# A nanobody against ribosome-binding factor A

This site on bacterial ribosome-binding factor A mixes greasy and charged chemistry. Aromatic and aliphatic side chains lie among lysines on a β-sheet, with acidic helical residues nearby, so a binder has to cover nonpolar surface without stranding charges away from water.

Target sequence: MEYKRADRVADVLQRTIAELLYRRVRDPRLTKITITGVKLSDDLRYAKVFYCMTGTVEERDQAAAALDKATPFIRREVGQRVHMKYLPTLTFLYDESFDYGEKIERLLHELRHDE

Starting nanobody: QVQLQESGGGLVMTGGSLRLSCAVSGRASSVYNMAWFRQAPGKEREFVSGMKVSDGSTYSADSVKDRFTISRDKTKNTVYLQMNSLKPEDTAVYYCAAEPHFAVRVLTTDFDYDYWGQGTQVTVSS

The two are predicted to dock like this:
Amino acid sequence: MEYKRADRVADVLQRTIAELLYRRVRDPRLTKITITGVKLSDDLRYAKVFYCMTGTVEERDQAAAALDKATPFIRREVGQRVHMKYLPTLTFLYDESFDYGEKIERLLHELRHDE
Amino acid sequence: QVQLQESGGGLVMTGGSLRLSCAVSGRASSVYNMAWFRQAPGKEREFVSGMKVSDGSTYSADSVKDRFTISRDKTKNTVYLQMNSLKPEDTAVYYCAAEPHFAVRVLTTDFDYDYWGQGTQVTVSS
Repeated sequence: MEYKRADRVADVLQRTIAELLYRRVRDPRLTKITITGVKLSDDLRYAKVFYCMTGTVEERDQAAAALDKATPFIRREVGQRVHMKYLPTLTFLYDESFDYGEKIERLLHELRHDE
Repeated sequence: QVQLQESGGGLVMTGGSLRLSCAVSGRASSVYNMAWFRQAPGKEREFVSGMKVSDGSTYSADSVKDRFTISRDKTKNTVYLQMNSLKPEDTAVYYCAAEPHFAVRVLTTDFDYDYWGQGTQVTVSS
């Protein structure tokens, strides 16, 4: 099965953004974020950047706000590292699928410890 | 996972009113963003009005902001578009759209929304 160009660029963006968050972003609200995927429009102008984190609802809200404020910085840093004709706009989206999986694993762990 | 069904379209006279409904089913409880878009013949689909479910805030395109109101009935998982003071240029197919993931940014493009209804025709005659 052959990748579309958008999918290949999305893979590069995912790795690049994850590395930027780990190495270049100093905001403590963003230290627990994991980038889980990137979806890029076919014209390469728009990117959805999916992320998850552990924490309270308040911590997640603070992280979401901090990511939004950091978006111009992250976008600029991506432009310095990834060769693209157009630099996509980035929208950060919380990926609840990992919350569901974590919840199921926690429930299974609790069942194993009963009796 | 999310299914959307629009209804309430039809023929209405200039200056009239119409209320569109969008029934949300499937994993409706995990939908964080809802919007209405429209597409007139020969034109690109355009954003009309949207809502962030988390805080109930709404936003609308400048061309409709004083005439159209998006709202939600949480108990029925239904989103509405109240359209007042209708004009012939409002003639279009209206689509309901949903994005289940939370975002801080206001979502106003087709790409922002993963789930779409089939559309309902609104025709405004002079």

All structures and binding changes here come from a model's assessment of each predicted interface, not from measurement. Numbering is sequential along each chain and follows no antibody scheme. Swaps are always in the nanobody, and each round starts from the best design so far, the parent.

## CDR3 along the target's sheet

Round 1 makes Y32F and A103Y. In CDR1, Tyr32 rests against target Glu96 and hydrogen-bonds to it, while Ala103 in CDR3 grazes target Thr91, Phe92 and Leu93. The pair is predicted to weaken binding greatly, and the model cannot place the nanobody reliably. A lost hydroxyl or a ring crowding the strand could be responsible.

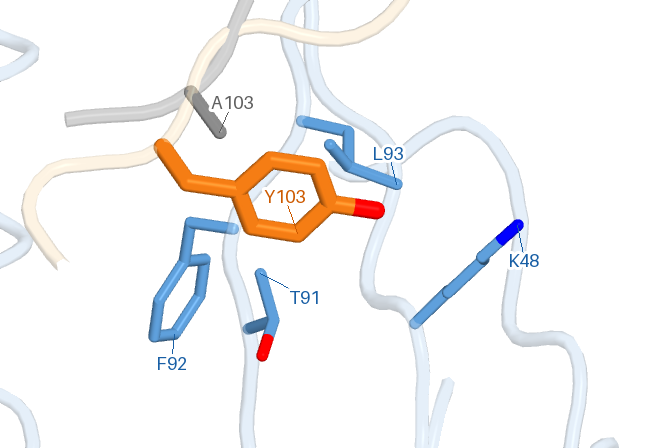
A103Y is overlaid on the parent's pose near target Thr91, Phe92 and Leu93, with the old side chain gray, the new one orange and target residues blue. The close-ups each come from a single predicted structure, whose polar contacts are dashed; the text follows the consensus of the predictions, so the two can differ.

Round 2 combines E99L, F102Y, V104A and D112V. Glu99 forms a salt bridge with target Lys48, to which Asp112 makes a backbone hydrogen bond. Phe102 touches target Ala64 and pairs backbones with target Tyr94, and Val104 lies against target Ala64 and Asp68. The modelled interaction gets stronger, and this becomes the parent.

Leu99 now meets target Leu93, Val112 covers target Lys48 and Thr91, and Ala104 keeps the valine's partners. Tyr102 adds contact with target Arg60 and Asp61, a hydrogen bond to that aspartate and a backbone hydrogen bond to target Glu96. Binder His101 gains hydrogen bonds to target Glu96 and the Tyr94 backbone, although Tyr32 loses its own. Trading two carboxylates for nonpolar side chains plausibly suits the sheet, but no single swap can take the credit.

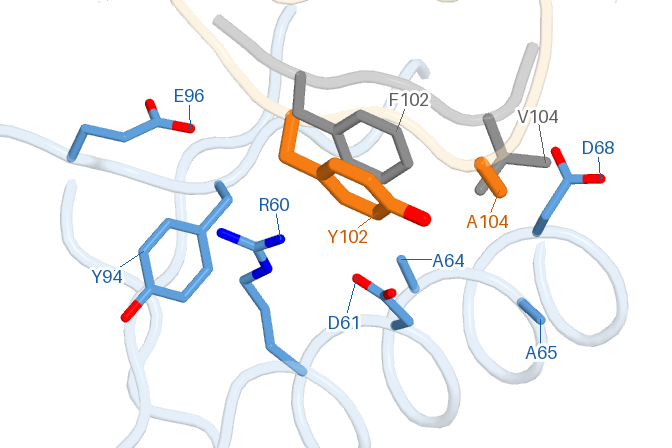
F102Y and V104A are shown with target Arg60, Asp61, Ala64, Asp68, Tyr94 and Glu96.

## The edges at target Tyr46 and Glu96

Round 3 brings Y32N, P100N, L107W and T109I. Tyr32 leans on target Glu96, which Pro100 only brushes, while Leu107 touches target Thr91 and Thr109 touches target Tyr46. The variant comes out behind in the prediction and is dropped. Trp107 and Ile109 keep the same partners, but both asparagines merely skim target Glu96, and binder Val112 loses target Lys48. Thinner packing may explain the decline.

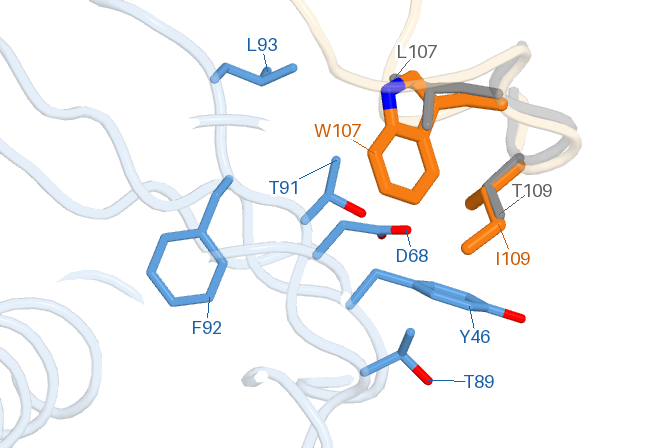
L107W and T109I appear beside target Tyr46, Thr89 and Thr91.

Round 4 tries P100E, Y102F, T109S and V112D. Pro100 and Thr109 sit at target Glu96 and Tyr46 respectively, Tyr102 spans the target's helix and strand, and Val112 covers target Lys48 and Thr91. Predicted binding weakens, so the parent stays. Phe102 keeps the backbone pairing but loses the hydrogen bonds to target Asp61 and Glu96, and Asp112 hardly reaches the valine's partners. These are the likely costs, since contacts at binder positions 100 and 109 look unchanged.

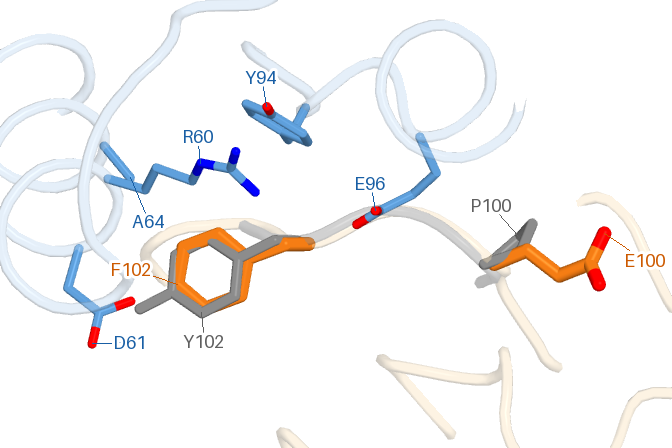
Y102F and P100E are drawn with target Asp61, Ala64, Tyr94 and Glu96.

Round 5 pairs P100T, at the fringe of target Glu96, with T109I, against target Tyr46. It comes out ahead in the prediction, and both swaps carry forward. The new residues keep the old contacts, and binder Asp114 loses its salt bridge to target Lys48, so the contacts do not explain the gain. The result does suggest that Ile109 was not the trouble in round 3.

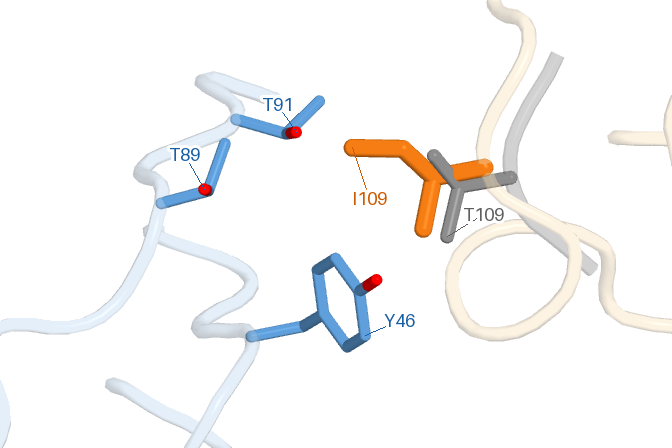
T109I is shown next to target Tyr46, Thr89 and Thr91.

## Between the target's helix and strand

Round 6 makes Y102K and V112D. Tyr102 lies against target Arg60, Asp61 and Ala64, and Val112 against target Lys48 and Thr91. The modelled interaction gets much weaker, with no dependable pose. Asp112 also featured in the milder loss of round 4, which casts suspicion on the lysine: it removes a ring and could bring positive charge near target Arg60.

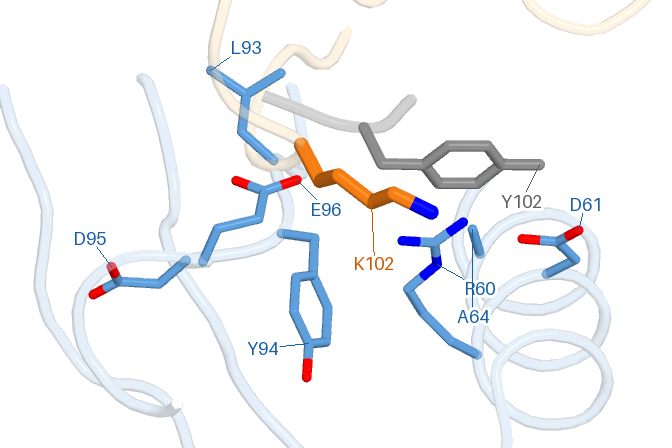
Y102K is overlaid on the parent's pose among target Arg60, Asp61, Ala64 and Tyr94.

Round 7 introduces L99R and Y102E, replacing the leucine on target Leu93 and the same tyrosine at the helix. These swaps are predicted to weaken binding sharply, and the complex is too uncertain to read. Both put charge where an uncharged side chain was packed, probably at a cost in desolvation.

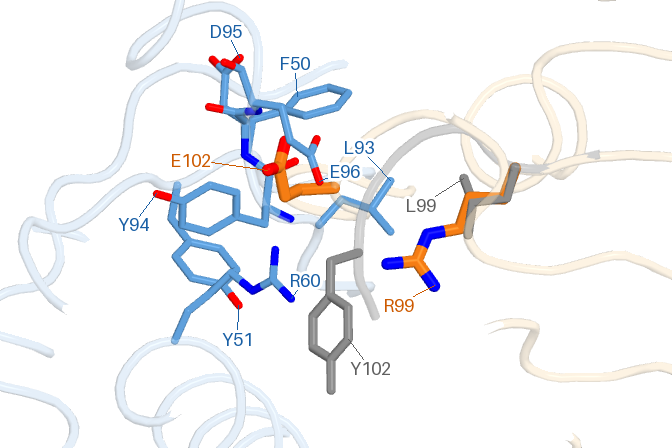
Y102E and L99R are laid onto the parent's pose near target Phe50, Arg60, Leu93 and Glu96.

Round 8 couples Y102R with F111Y. Tyr102 holds its place by target Ala64, while Phe111 nestles among target Lys39, Leu40, Ser41, Tyr46 and Lys48. The variant falls far behind in the prediction, leaving the round 5 parent in place.

The nanobody shifts. Arg102 moves to target Glu96, Ser97 and Tyr100, Tyr111 touches only target Tyr46 and Thr91, and binder Leu99 and His101 both leave target Leu93. The two original rings may together set the loop's register, though either swap could have caused the slip.

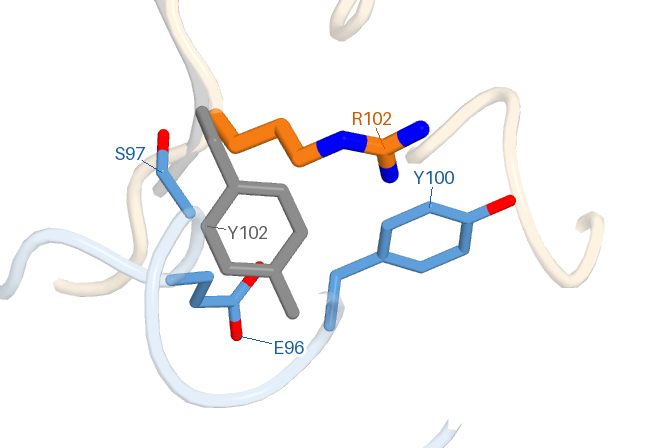
Y102R is shown with target Glu96, Ser97 and Tyr100, with the parent laid onto the new pose.

## CDR1 and the flanks of CDR3

Round 9 makes Y32K and L107T, where the old residues touch target Glu96 and Thr91 respectively. The pair is predicted to strengthen binding and joins the parent. Lys32 lies along target Glu96 without a salt bridge, and Thr107 only grazes target Thr91. Binder Val112 gains target Leu93, His101 trades its hydrogen bond to target Glu96 for packing, and Tyr102 eases off target Asp61. A positive charge near the glutamate may help, as may the smaller residue at 107.

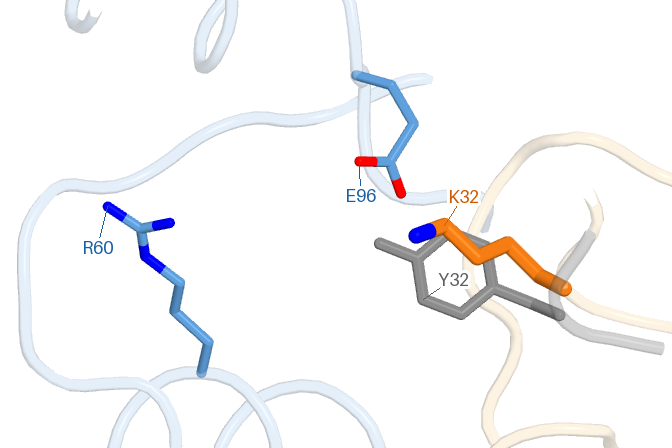
Y32K is drawn with target Arg60 and Glu96.

Round 10 tests K32R, L99Q, R105K and F111H. Lys32 touches target Glu96, Leu99 touches target Leu93, Arg105 forms a salt bridge with target Asp68, and Phe111 fills its niche by target Tyr46. The modelled interaction becomes far weaker, and the set is discarded.

Arg32 actually gains a salt bridge to target Glu96, and Lys105 and Gln99 keep their partners. His111, however, loses target Lys39 and Leu40. The likeliest reading is that an extra ion pair cannot pay for more polar side chains at 99 and 111.

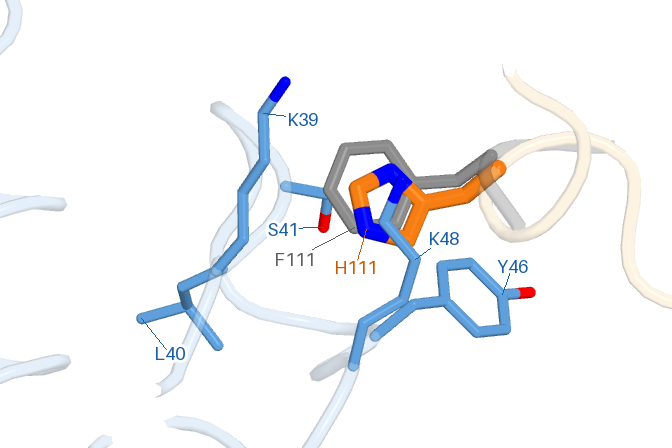
F111H is shown among target Lys39, Leu40, Ser41, Tyr46 and Lys48.

Round 11 makes N33T and I109T. Asn33 has no consistent partner, and Ile109 rests on target Tyr46. Predicted binding is essentially unchanged, and the parent is kept. Thr33 also finds no steady contact, while Thr109 still meets the tyrosine. Position 109 seems to accept either residue, which hints that Thr100 mattered in round 5.

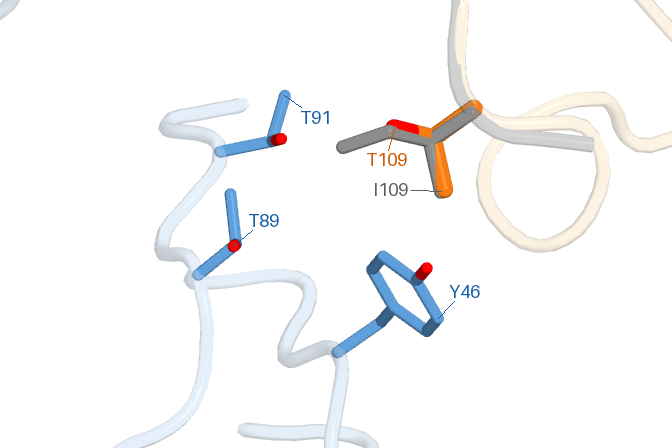
I109T appears beside target Tyr46, Thr89 and Thr91.

## The sheet face from target Lys48 to Leu93

Round 12 combines L99I, Y102R, T107N and V112T. Leu99 contacts target Leu93, Tyr102 contacts target Ala64, Thr107 brushes target Thr91, and Val112 spans target Lys48, Thr91 and Leu93. The variant comes out behind in the prediction.

Arg102 keeps the backbone bonds and forms salt bridges with target Glu96 and Asp99, but it leaves Ala64 and sits near the like charge of target Arg60. Ile99 scarcely reaches target Leu93, Thr112 retains only target Thr91, and Asn107 stays marginal. Lost packing and repulsion seem to outweigh the new ion pairs.

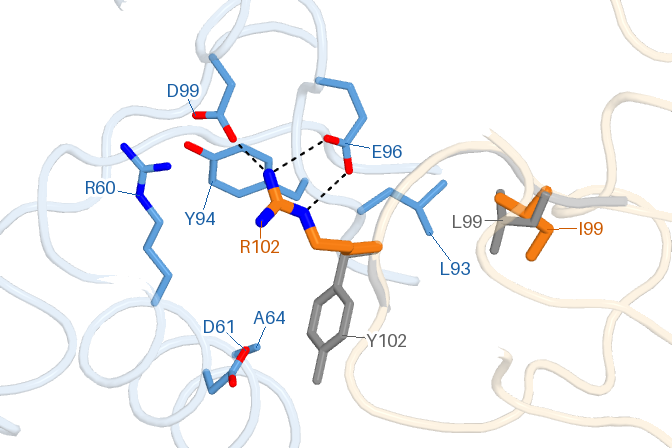
Y102R and L99I are shown with target Arg60, Ala64, Leu93, Glu96 and Asp99.

Round 13 brings T100V, I109L, F111G and V112G. Thr100 skims target Glu96, Ile109 touches target Tyr46, and Phe111 and Val112 cover the sheet around target Lys48. Binding is predicted to weaken greatly, and no trustworthy pose emerges. Adjacent glycines remove both side chains from that patch and loosen the backbone, which probably matters more than the other two swaps.

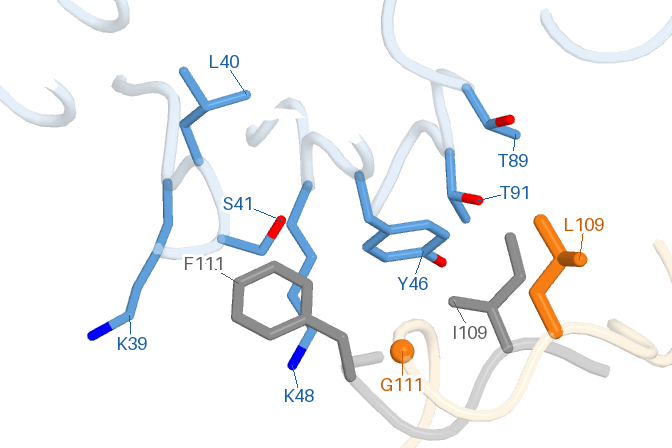
F111G and I109L are overlaid on the parent's pose by target Lys39, Tyr46, Lys48 and Thr91.

Round 14 makes H101R and V112T. His101 lies against target Phe50, Leu93 and Glu96 and hydrogen-bonds to the target's Tyr94 backbone, while Val112 spans target Lys48, Thr91 and Leu93. The modelled interaction gets weaker. Arg101 keeps only target Phe50 and Leu93, and Thr112 again holds only target Thr91. At target Glu96, binder Lys32 gains a salt bridge but Tyr102 loses its backbone bond. Either lost hydrogen bonding or reduced packing could account for the result.

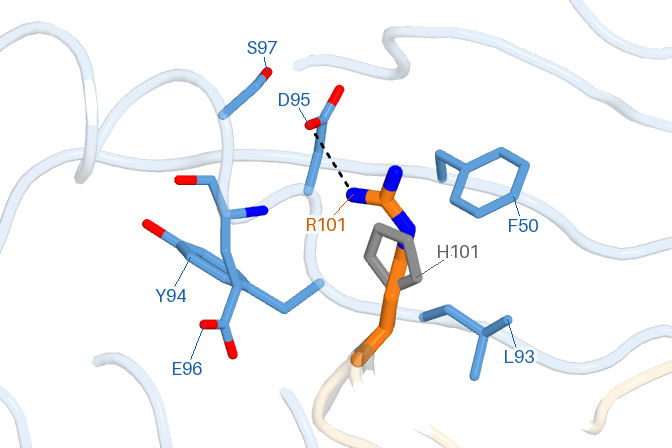
H101R is drawn with target Phe50, Leu93, Tyr94 and Glu96.

Round 15 tries T100Y, T107P, F111D and V112A. The threonines lightly touch target Glu96 and Thr91 respectively, and Phe111 and Val112 flank target Lys48. The variant lands far behind in the prediction, without a reliable placement. Aspartate might look a match for the target's lysines, but their long hydrocarbon stems may be better served by a ring. The proline could also distort the loop.

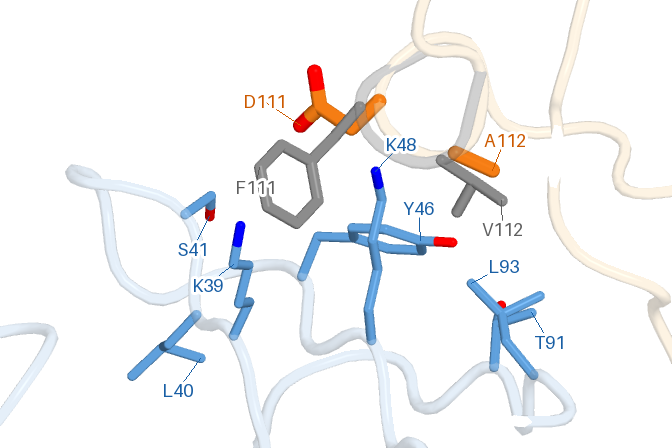
F111D and V112A are laid onto the parent's pose near target Lys39, Tyr46, Lys48 and Leu93.

## The whole interface

The best design is the round 9 parent, which comes out far ahead of the start in the prediction and has a confidently modelled interface. It carries Y32K, E99L, P100T, F102Y, V104A, L107T, T109I and D112V.

Final nanobody: QVQLQESGGGLVMTGGSLRLSCAVSGRASSVKNMAWFRQAPGKEREFVSGMKVSDGSTYSADSVKDRFTISRDKTKNTVYLQMNSLKPEDTAVYYCAALTHYAARVTTIDFVYDYWGQGTQVTVSS

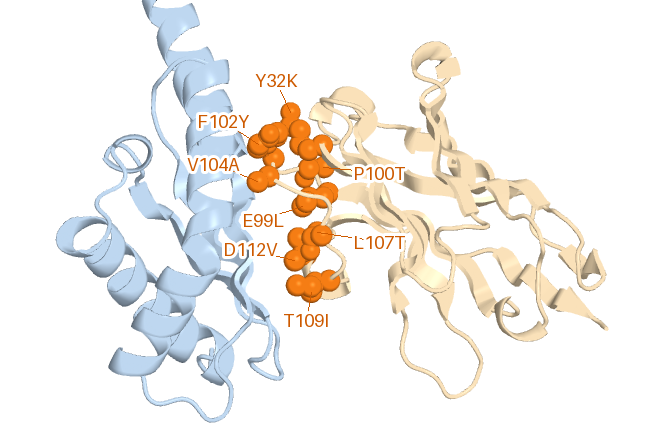
The final complex shows the target in pale blue and the nanobody in pale orange, with side chains that differ from the start as orange spheres.

The predictions favor a CDR3 that lays nonpolar side chains across the sheet: phenylalanine at 111 among target Lys39, Tyr46 and Lys48, valine at 112 beside it, and leucine at 99 on target Leu93. They also favor histidine at 101 and tyrosine at 102, both hydrogen-bonded to the target's Tyr94 backbone, the tyrosine through its own main chain. Around this core, the best design sets a small Ala104 against the helix, Arg105 at target Asp68 and Lys32 by target Glu96, while position 109 appears to take isoleucine or threonine.

Because the swaps came in groups, these preferences remain inferences. The predictions argue against charge at 102, polar or very small residues at 111 and 112, polar residues at 99, and giving up packing to gain a salt bridge.